A helical minibinder against Paracoccus Hsp15

The surface that the binder covered on the heat shock protein Hsp15 from Paracoccus was a stretch of β-strands and the loops beside them. Valine, leucine and cysteine side chains lay across the strands, arginines stood along the edges, and an aspartate-bearing tail ran out toward the C-terminus. The binder, a helical protein of 73 residues, met this surface mainly with its first helix.

Target sequence: MSETAETLRLDKWLFFARFFKSRGVAAERIERGGIRLNGQPCRKPGRAIRPGDLIVISAFGHLRCIRVTALPERRGPASEARESYEILDDGAAQKSG

Starting binder sequence: SARQVYIHRLKALAFVDVMADRLSRGKLTKRQLRRRAREYARGLRRRPEYRGVAEEHDRLVRQVLRAADEAAQ

Folding the sequences together gives this model.
């Protein structure tokens, strides 16, 4: 059984899912802080993530809690990227600073 | 729901992390931090179920500001 066979680095995933314009920008943002993975601060761009993980991140002017639902193999079009995660917050919370 | 409360708690923690980092790097003043924190907490308090999250958030913000005051001495 291969329940742990598939993971992807956090920086690659954020780039492929279109949260950042490049993998380098993603890595810099991770290292700078303010991203939480499964409730814990994460500053390691190489941190392995998998479907089901929860990420809190400031994206698109808003602080979002998302669940990883897929691990894309590449940075595809926006429609494909949106299939990689589910936004969990109900929108009641306000914009991040 | 309890799931939404948990989610908003995680977001509040991340918000404070970001503000504390910006303050420590000189990218945000204490006055700006207080203003942004008040706006964030106000948003949470629009929903009674998030009042506890707002209270925890406010406590953490006070801790960040107190630490900044101590570091300035």
């Amino acid at each position: 059984m291969s329940e742990t066979a598939e993971t992807l680095r956090l920086d690659k995933w954020l780039f492929f899912a279109r949260f950042f314009k490049s993998r380098g920008v993603a890595a810099e943002r991770i290292e700078r802080g303010g991203i939480r993975l499964n409730g814990q601060p994460c500053r390691k761009p190489g941190r392995a993530i998998r479907p089901g993980d929860l990420i809190v991140i400031s994206a698109f002017g808003h602080l979002r809690c998302i669940r990883v639902t897929a691990l894309p193999e590449r940075r595809g079009p926006a429609s494909e990227a949106r299939e990689s995660y589910e936004i969990l917050d109900d929108g009641a919370a306000q914009k991040s600073g | 729901s309890a799931r939404q409360v948990y989610i908003h708690r995680l977001k509040a923690l991340a918000f404070v992390d970001v503000m504390a980092d910006r303050l420590s790097r000189g990218k945000l003043t204490k006055r700006q931090l207080r203003r942004r924190a008040r706006e964030y907490a106000r948003g949470l308090r629009r929903r009674p179920e998030y009042r506890g999250v707002a209270e925890e958030h406010d406590r953490l913000v006070r801790q960040v500001l107190r630490a900044a005051d101590e570091a300035a001495q």

All structures and effects on binding described here were computed by a structure prediction model, and none was measured in a laboratory. Each mutant was made from the best design so far, called the parent, and was ranked against it.

In the starting model, binder residues Q4, H8, R47 and Y50 gathered around the target's D90. Further along the first helix, the binder's I7, L10, K11 and F15 lay over a patch that included target V56, L63 and C65. Binder K11 formed a salt bridge with target D89, and binder D17 formed another with target R36.

The mutant Q4->M ranked better than the starting design. The glutamine, near the beginning of the first helix, had made hydrogen bonds to the backbone of target L88 and D90. Methionine gave these up and simply rested against target D89, while Y40 in the binder's second helix gained a contact with target Q94. Exposed hydrogen bonds compete with water and may be worth little, so a flexible nonpolar side chain perhaps suited this stretch of tail better. This mutant became the parent.

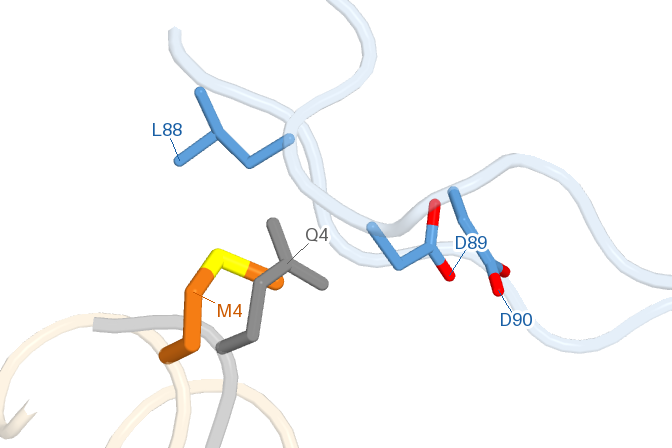
Binder edit Q4->M beside target L88, D89 and D90, with the old side chain in gray, the new one in orange and target residues in blue. Each close-up shows one of several predicted models, with close polar atoms joined by dashes; only those that persist from model to model count as bonds in the text.

With H8->Q, the ranking stayed about the same. Although this first-helix histidine had bonded to target D90 in the starting design, it had no consistent partner in the new parent, and glutamine only grazed D90. Exchanging one loosely engaged polar group for another apparently mattered little, and the parent was kept.

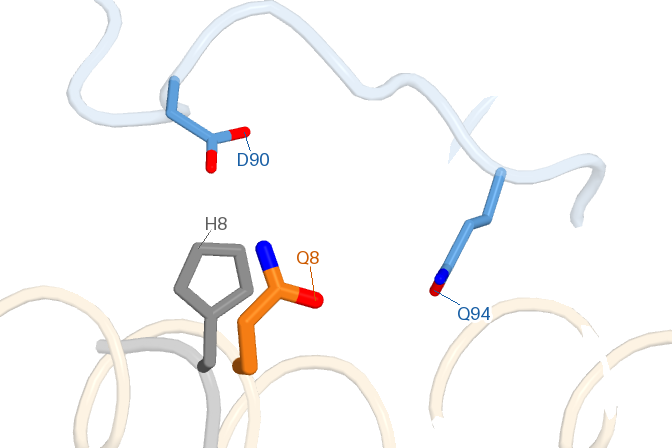
Binder edit H8->Q near target D90 and Q94.

The double mutant K11->F/R22->K ranked worse, and the model could not place it reliably on the target. In the parent, K11 had laid its hydrocarbon stem against target L63 and C65 and paired its charge with D89. Farther down the same helix, R22 had donated a hydrogen bond to the backbone of target G97. Phenylalanine cannot form a salt bridge, which offered a plausible reason for the decline, but the two edits were not tested separately.

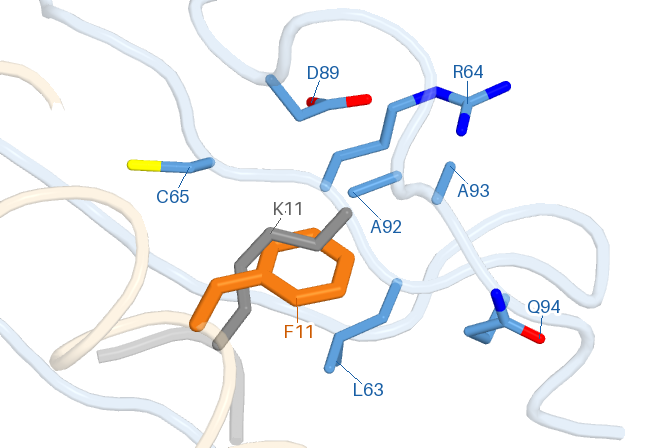
Binder edit K11->F among target residues including L63, C65 and D89.

D17->S ranked far worse, again without a dependable bound structure. The aspartate, in the middle of the first helix, had formed the salt bridge with target R36. Serine is shorter, uncharged and less favorable in a helix. Since this was the only edit, the decline belonged to position 17, and the simplest inference was that the charge pair helped hold the binder in place.

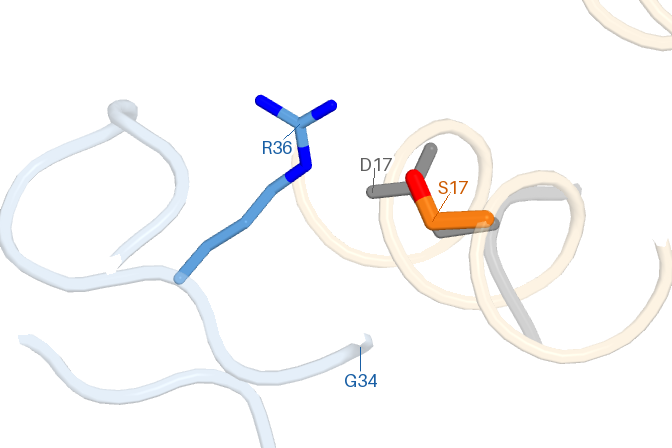
Binder edit D17->S near target G34 and R36.

The pair M19->Y/D21->K also ranked worse. Both first-helix residues had been marginal, with M19 brushing target S96 and G97, and D21 brushing target R32. The tyrosine now made a hydrogen bond to the backbone of G97, and the lysine made one to the backbone of R32. Elsewhere, binder Y50 gained contacts with target D90 and A92, but binder I7 and K11 lost their packing against target D89, and binder Y40 left target Q94. Those losses, or the extra positive charge near an arginine, may have outweighed the new bonds.

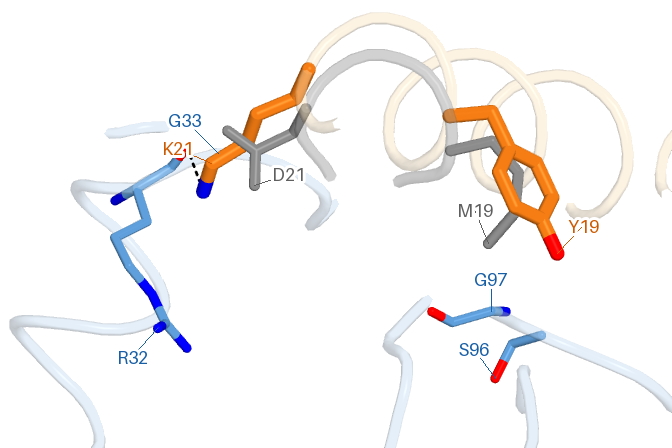
Binder edits M19->Y/D21->K with target R32, G33, S96 and G97.

G43->S, in the second helix, left the ranking essentially unchanged. The glycine had made no lasting contact with the target, and serine just reached target Q94. Binder K11 also picked up a hydrogen bond to the backbone of target A92. Neither addition brought a predicted benefit, so the edit was not carried forward.

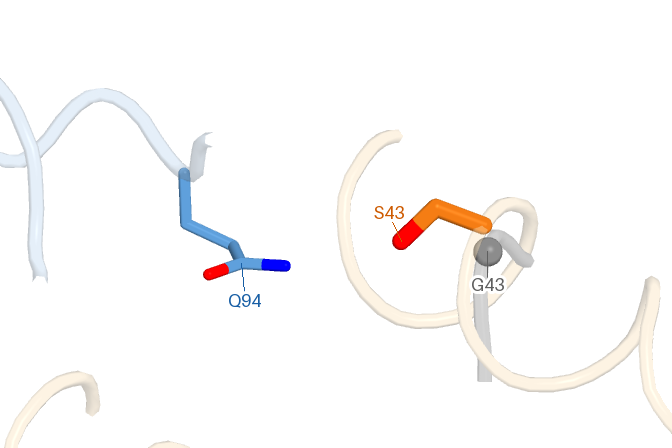
Binder edit G43->S near target Q94.

The mutant L28->I likewise ranked level with the parent. This position lay in the loop after the first helix, where neither side chain engaged the target. Binder D21 settled against target R32, but a swap between similar nonpolar residues away from the interface had little apparent consequence.

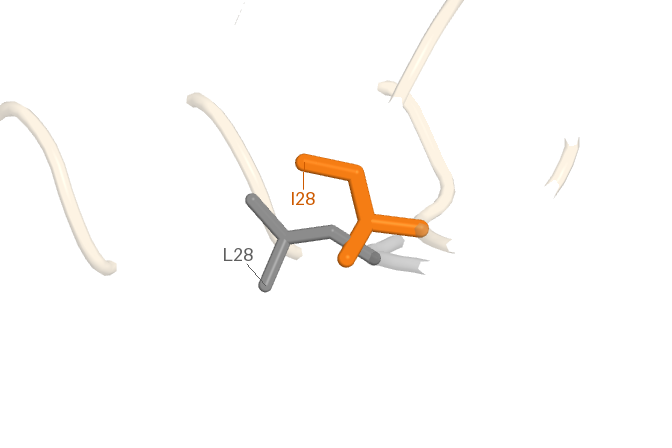
Binder edit L28->I, with no target residue close enough to be drawn.

M19->F made no appreciable difference to the ranking. The phenylalanine lost the methionine's faint contact with target S96 and G97. Small shifts appeared elsewhere, as binder D21, L44 and Y50 met target R32, A93 and D90, respectively, and binder I7 left target D89. An aromatic ring was evidently tolerated at position 19, which hinted that D21->K had been the costlier half of the earlier pair, although tyrosine itself was never tested alone.

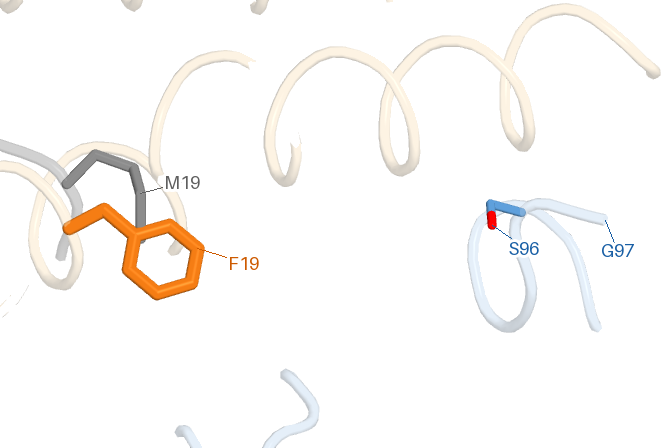
Binder edit M19->F near target S96 and G97.

Y6->F/D17->E ranked worse. The tyrosine, early in the first helix, had lightly touched target N38, G39 and L54, whereas phenylalanine made no regular contact. Glutamate preserved the salt bridge with target R36, and binder Y40 lost its contact with target Q94. The longer acid may have fitted less well, or the tyrosine hydroxyl may have been useful. The contacts did not settle the matter, but keeping the charge pair was not enough to keep the rank.

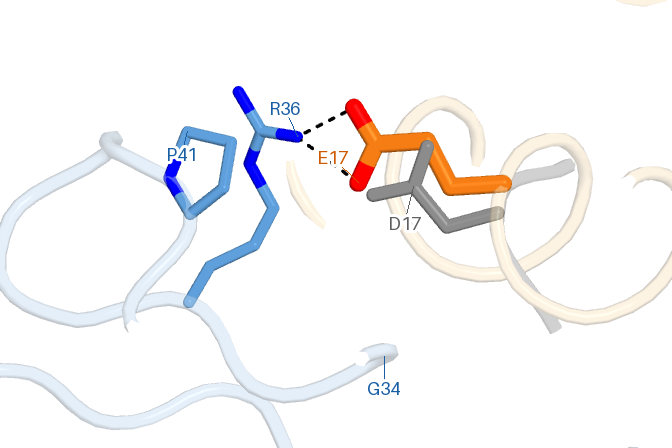
Binder edit D17->E with target G34, R36 and P41.

The charge reversal R3->D ranked about the same as the parent. At the start of the first helix, the arginine had been close to target R67, a potentially repulsive arrangement. Aspartate removed the like charge but formed no stable pairing of its own. The repulsion was probably weak, as is common between mobile side chains surrounded by water.

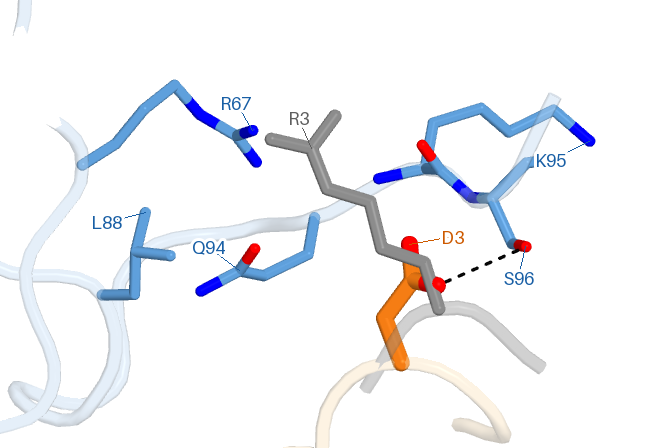
Binder edit R3->D with target R67, L88, Q94, K95 and S96.

The mutant H8->Q/A14->L ranked far better. Alanine 14, near the middle of the first helix, had reached only target V56. Leucine extended across the strands to contact target G34, I35, R36, V56, I57, S58 and L63, and binder Y40 now leaned on target L63 as well. The glutamine at position 8 merely skimmed target Q94. Because H8->Q alone had been neutral in the same parent, the gain most likely came from leucine filling a space that alanine had left open, burying nonpolar surface on both partners. This mutant became the parent, with Q4->M and both new edits carried forward.

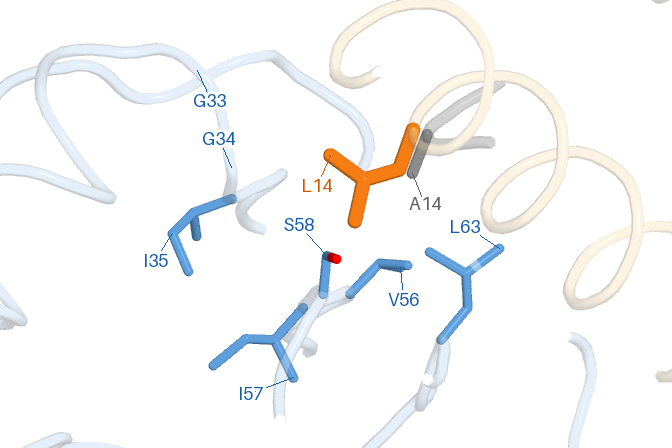
Binder edit A14->L among target G33, G34, I35, V56, I57, S58 and L63.

R22->F/R25->K, toward the end of the first helix, ranked far worse. Phenylalanine lost the hydrogen bond from R22 to the backbone of target G97. R25 had lain against target R32 despite their like charges, and lysine kept only a slight contact there. Binder L10 also drew away from target G39. The flat guanidinium groups of two arginines can stack in a way that lysine cannot imitate, which may have mattered here, though either edit could have caused the drop.

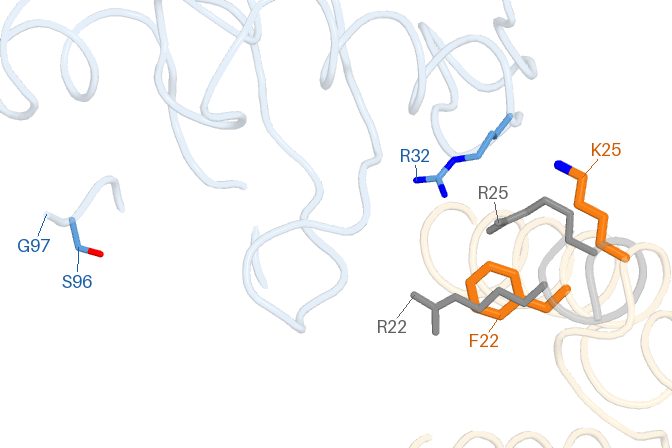
Binder edits R22->F/R25->K with target R32, S96 and G97.

The single edit L14->Q ranked far worse. Glutamine made hydrogen bonds to target R36 and to the backbone of G33 and G34, and binder R47 gained a salt bridge with target D90. However, the leucine's contacts with target I35, I57 and S58 disappeared, binder F15 left target L63, and binder R25 left target R32. A polar group must shed water to enter such a site, and the new bonds apparently repaid neither that cost nor the lost packing.

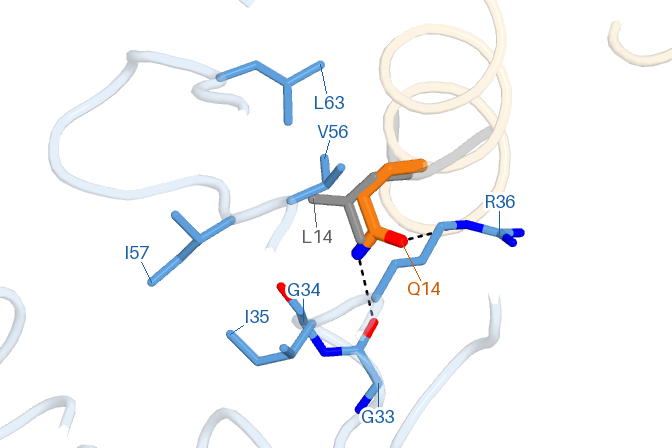
Binder edit L14->Q among target G33, G34, I35, R36, V56, I57 and L63.

Removing the side chain with L14->G also gave a far worse ranking. Glycine made only glancing contact with target R36, V56 and L63. Its neighbors loosened too, with binder L10 leaving target V56, and binder F15 and Y40 leaving target L63. Glycine also tends to destabilize helices. Taken together, the alanine, glutamine and glycine variants suggested that position 14 needed both bulk and nonpolar character.

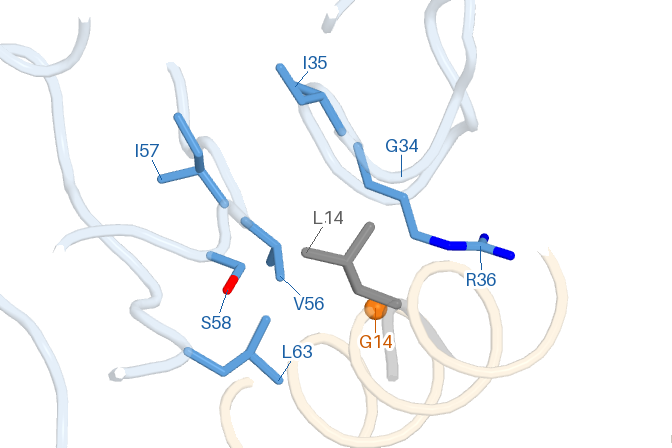
Binder edit L14->G with target G34, I35, R36, V56, I57, S58 and L63.

For D21->Q/R22->L, the ranking hardly moved. Glutamine rested against target R32 more fully than the aspartate had, while leucine gave up the bond to target G97, and binder L10 lost contact with target G39. These last two losses had also occurred with R22->F/R25->K. Their tolerance here pointed toward R25->K as the more damaging edit in that pair, unless glutamine was compensating or phenylalanine had been especially unsuitable. The parent was retained.

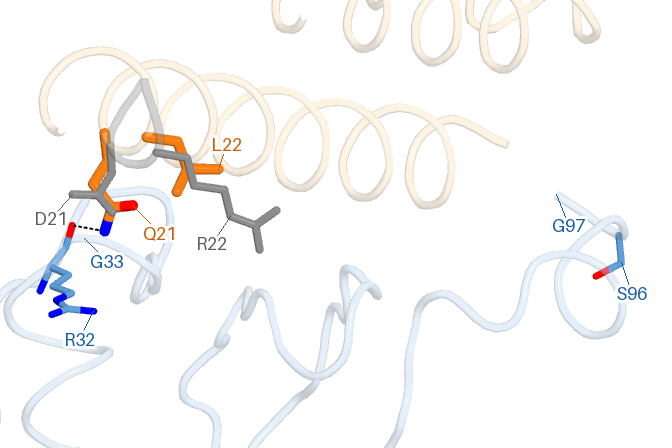
Binder edits D21->Q/R22->L with target R32, G33, S96 and G97.

R3->H ranked on a par with the parent. Like aspartate before it, histidine removed the positive charge near target R67 and found no lasting partner. Position 3 thus appeared indifferent to the charges tried there.

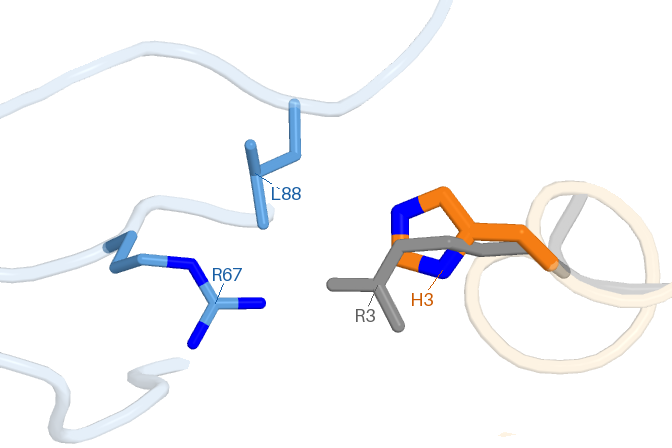
Binder edit R3->H near target R67 and L88.

L10->W ranked worse. The leucine, one helical turn from L14, had fitted against target G39 and V56. Tryptophan kept these contacts and added target L54, while binder K11 gained a contact with target V56. The longer list of neighbors did not explain the decline. One possibility was that the rigid indole was too large to let the helix sit comfortably on the strands.

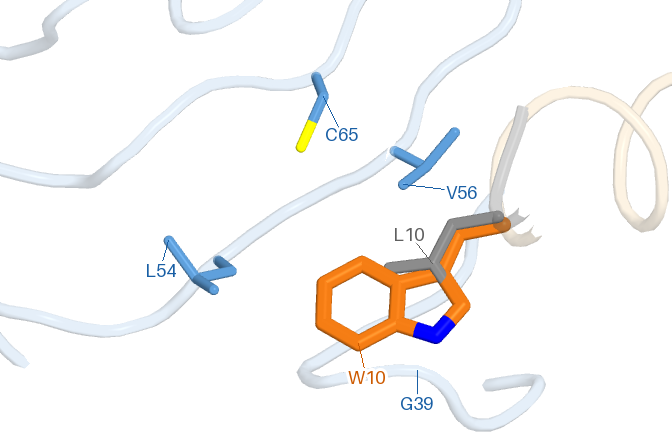
Binder edit L10->W with target G39, L54, V56 and C65.

The combination L10->F/R25->Q ranked far worse. Phenylalanine touched target G39 and L54 but lost V56, and glutamine at position 25 only brushed target R32, where arginine had made close contact. The blame could not be divided, but each edit echoed an earlier result. Both mutants with an aromatic residue at position 10 had declined, as had both that replaced R25.

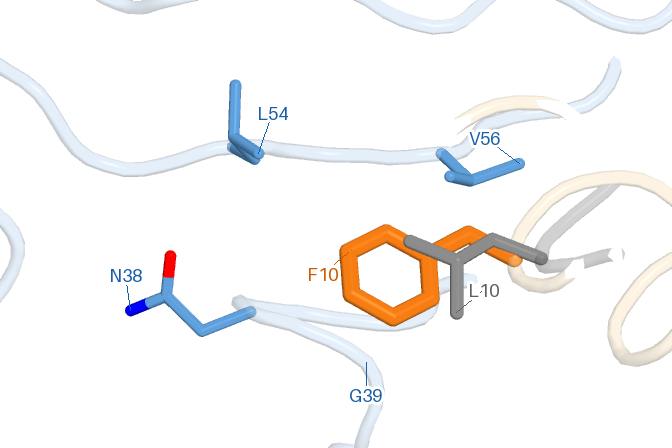
Binder edit L10->F with target N38, G39, L54 and V56.

The best design overall carried Q4->M/H8->Q/A14->L. It ranked far better than the starting design, and its interface was predicted with confidence.

Final binder sequence: SARMVYIQRLKALLFVDVMADRLSRGKLTKRQLRRRAREYARGLRRRPEYRGVAEEHDRLVRQVLRAADEAAQ

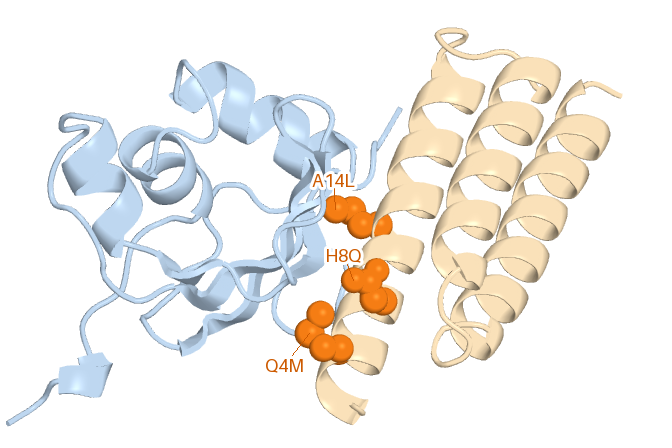
The whole final complex, with the target in pale blue, the binder in pale orange and the side chains that differ from the start as orange spheres.

The predictions favored a helix with a nonpolar center laid across the strands of Hsp15. The clearest preference was for leucine at binder position 14, filling the space bounded by target G34 to R36, V56 to S58 and L63. Leucine was also preferred at position 10, against target G39 and V56, and the binder's I7, F15 and Y40 completed the modelled packing around target C65 and L63. Methionine was favored over glutamine at position 4, beside target D89.

Around that center, the predictions favored aspartate at binder position 17 to pair with target R36. With less certainty, since the edits came in pairs, they favored lysine at 11 for target D89 and arginine at 25 against target R32. Binder positions 3, 8, 19, 28 and 43 tolerated substitution without gain. The changes to avoid were a small or polar residue at 14, a bulky aromatic at 10 and loss of the acid at 17. Extra hydrogen bonds did not make up for lost packing in predicted binding.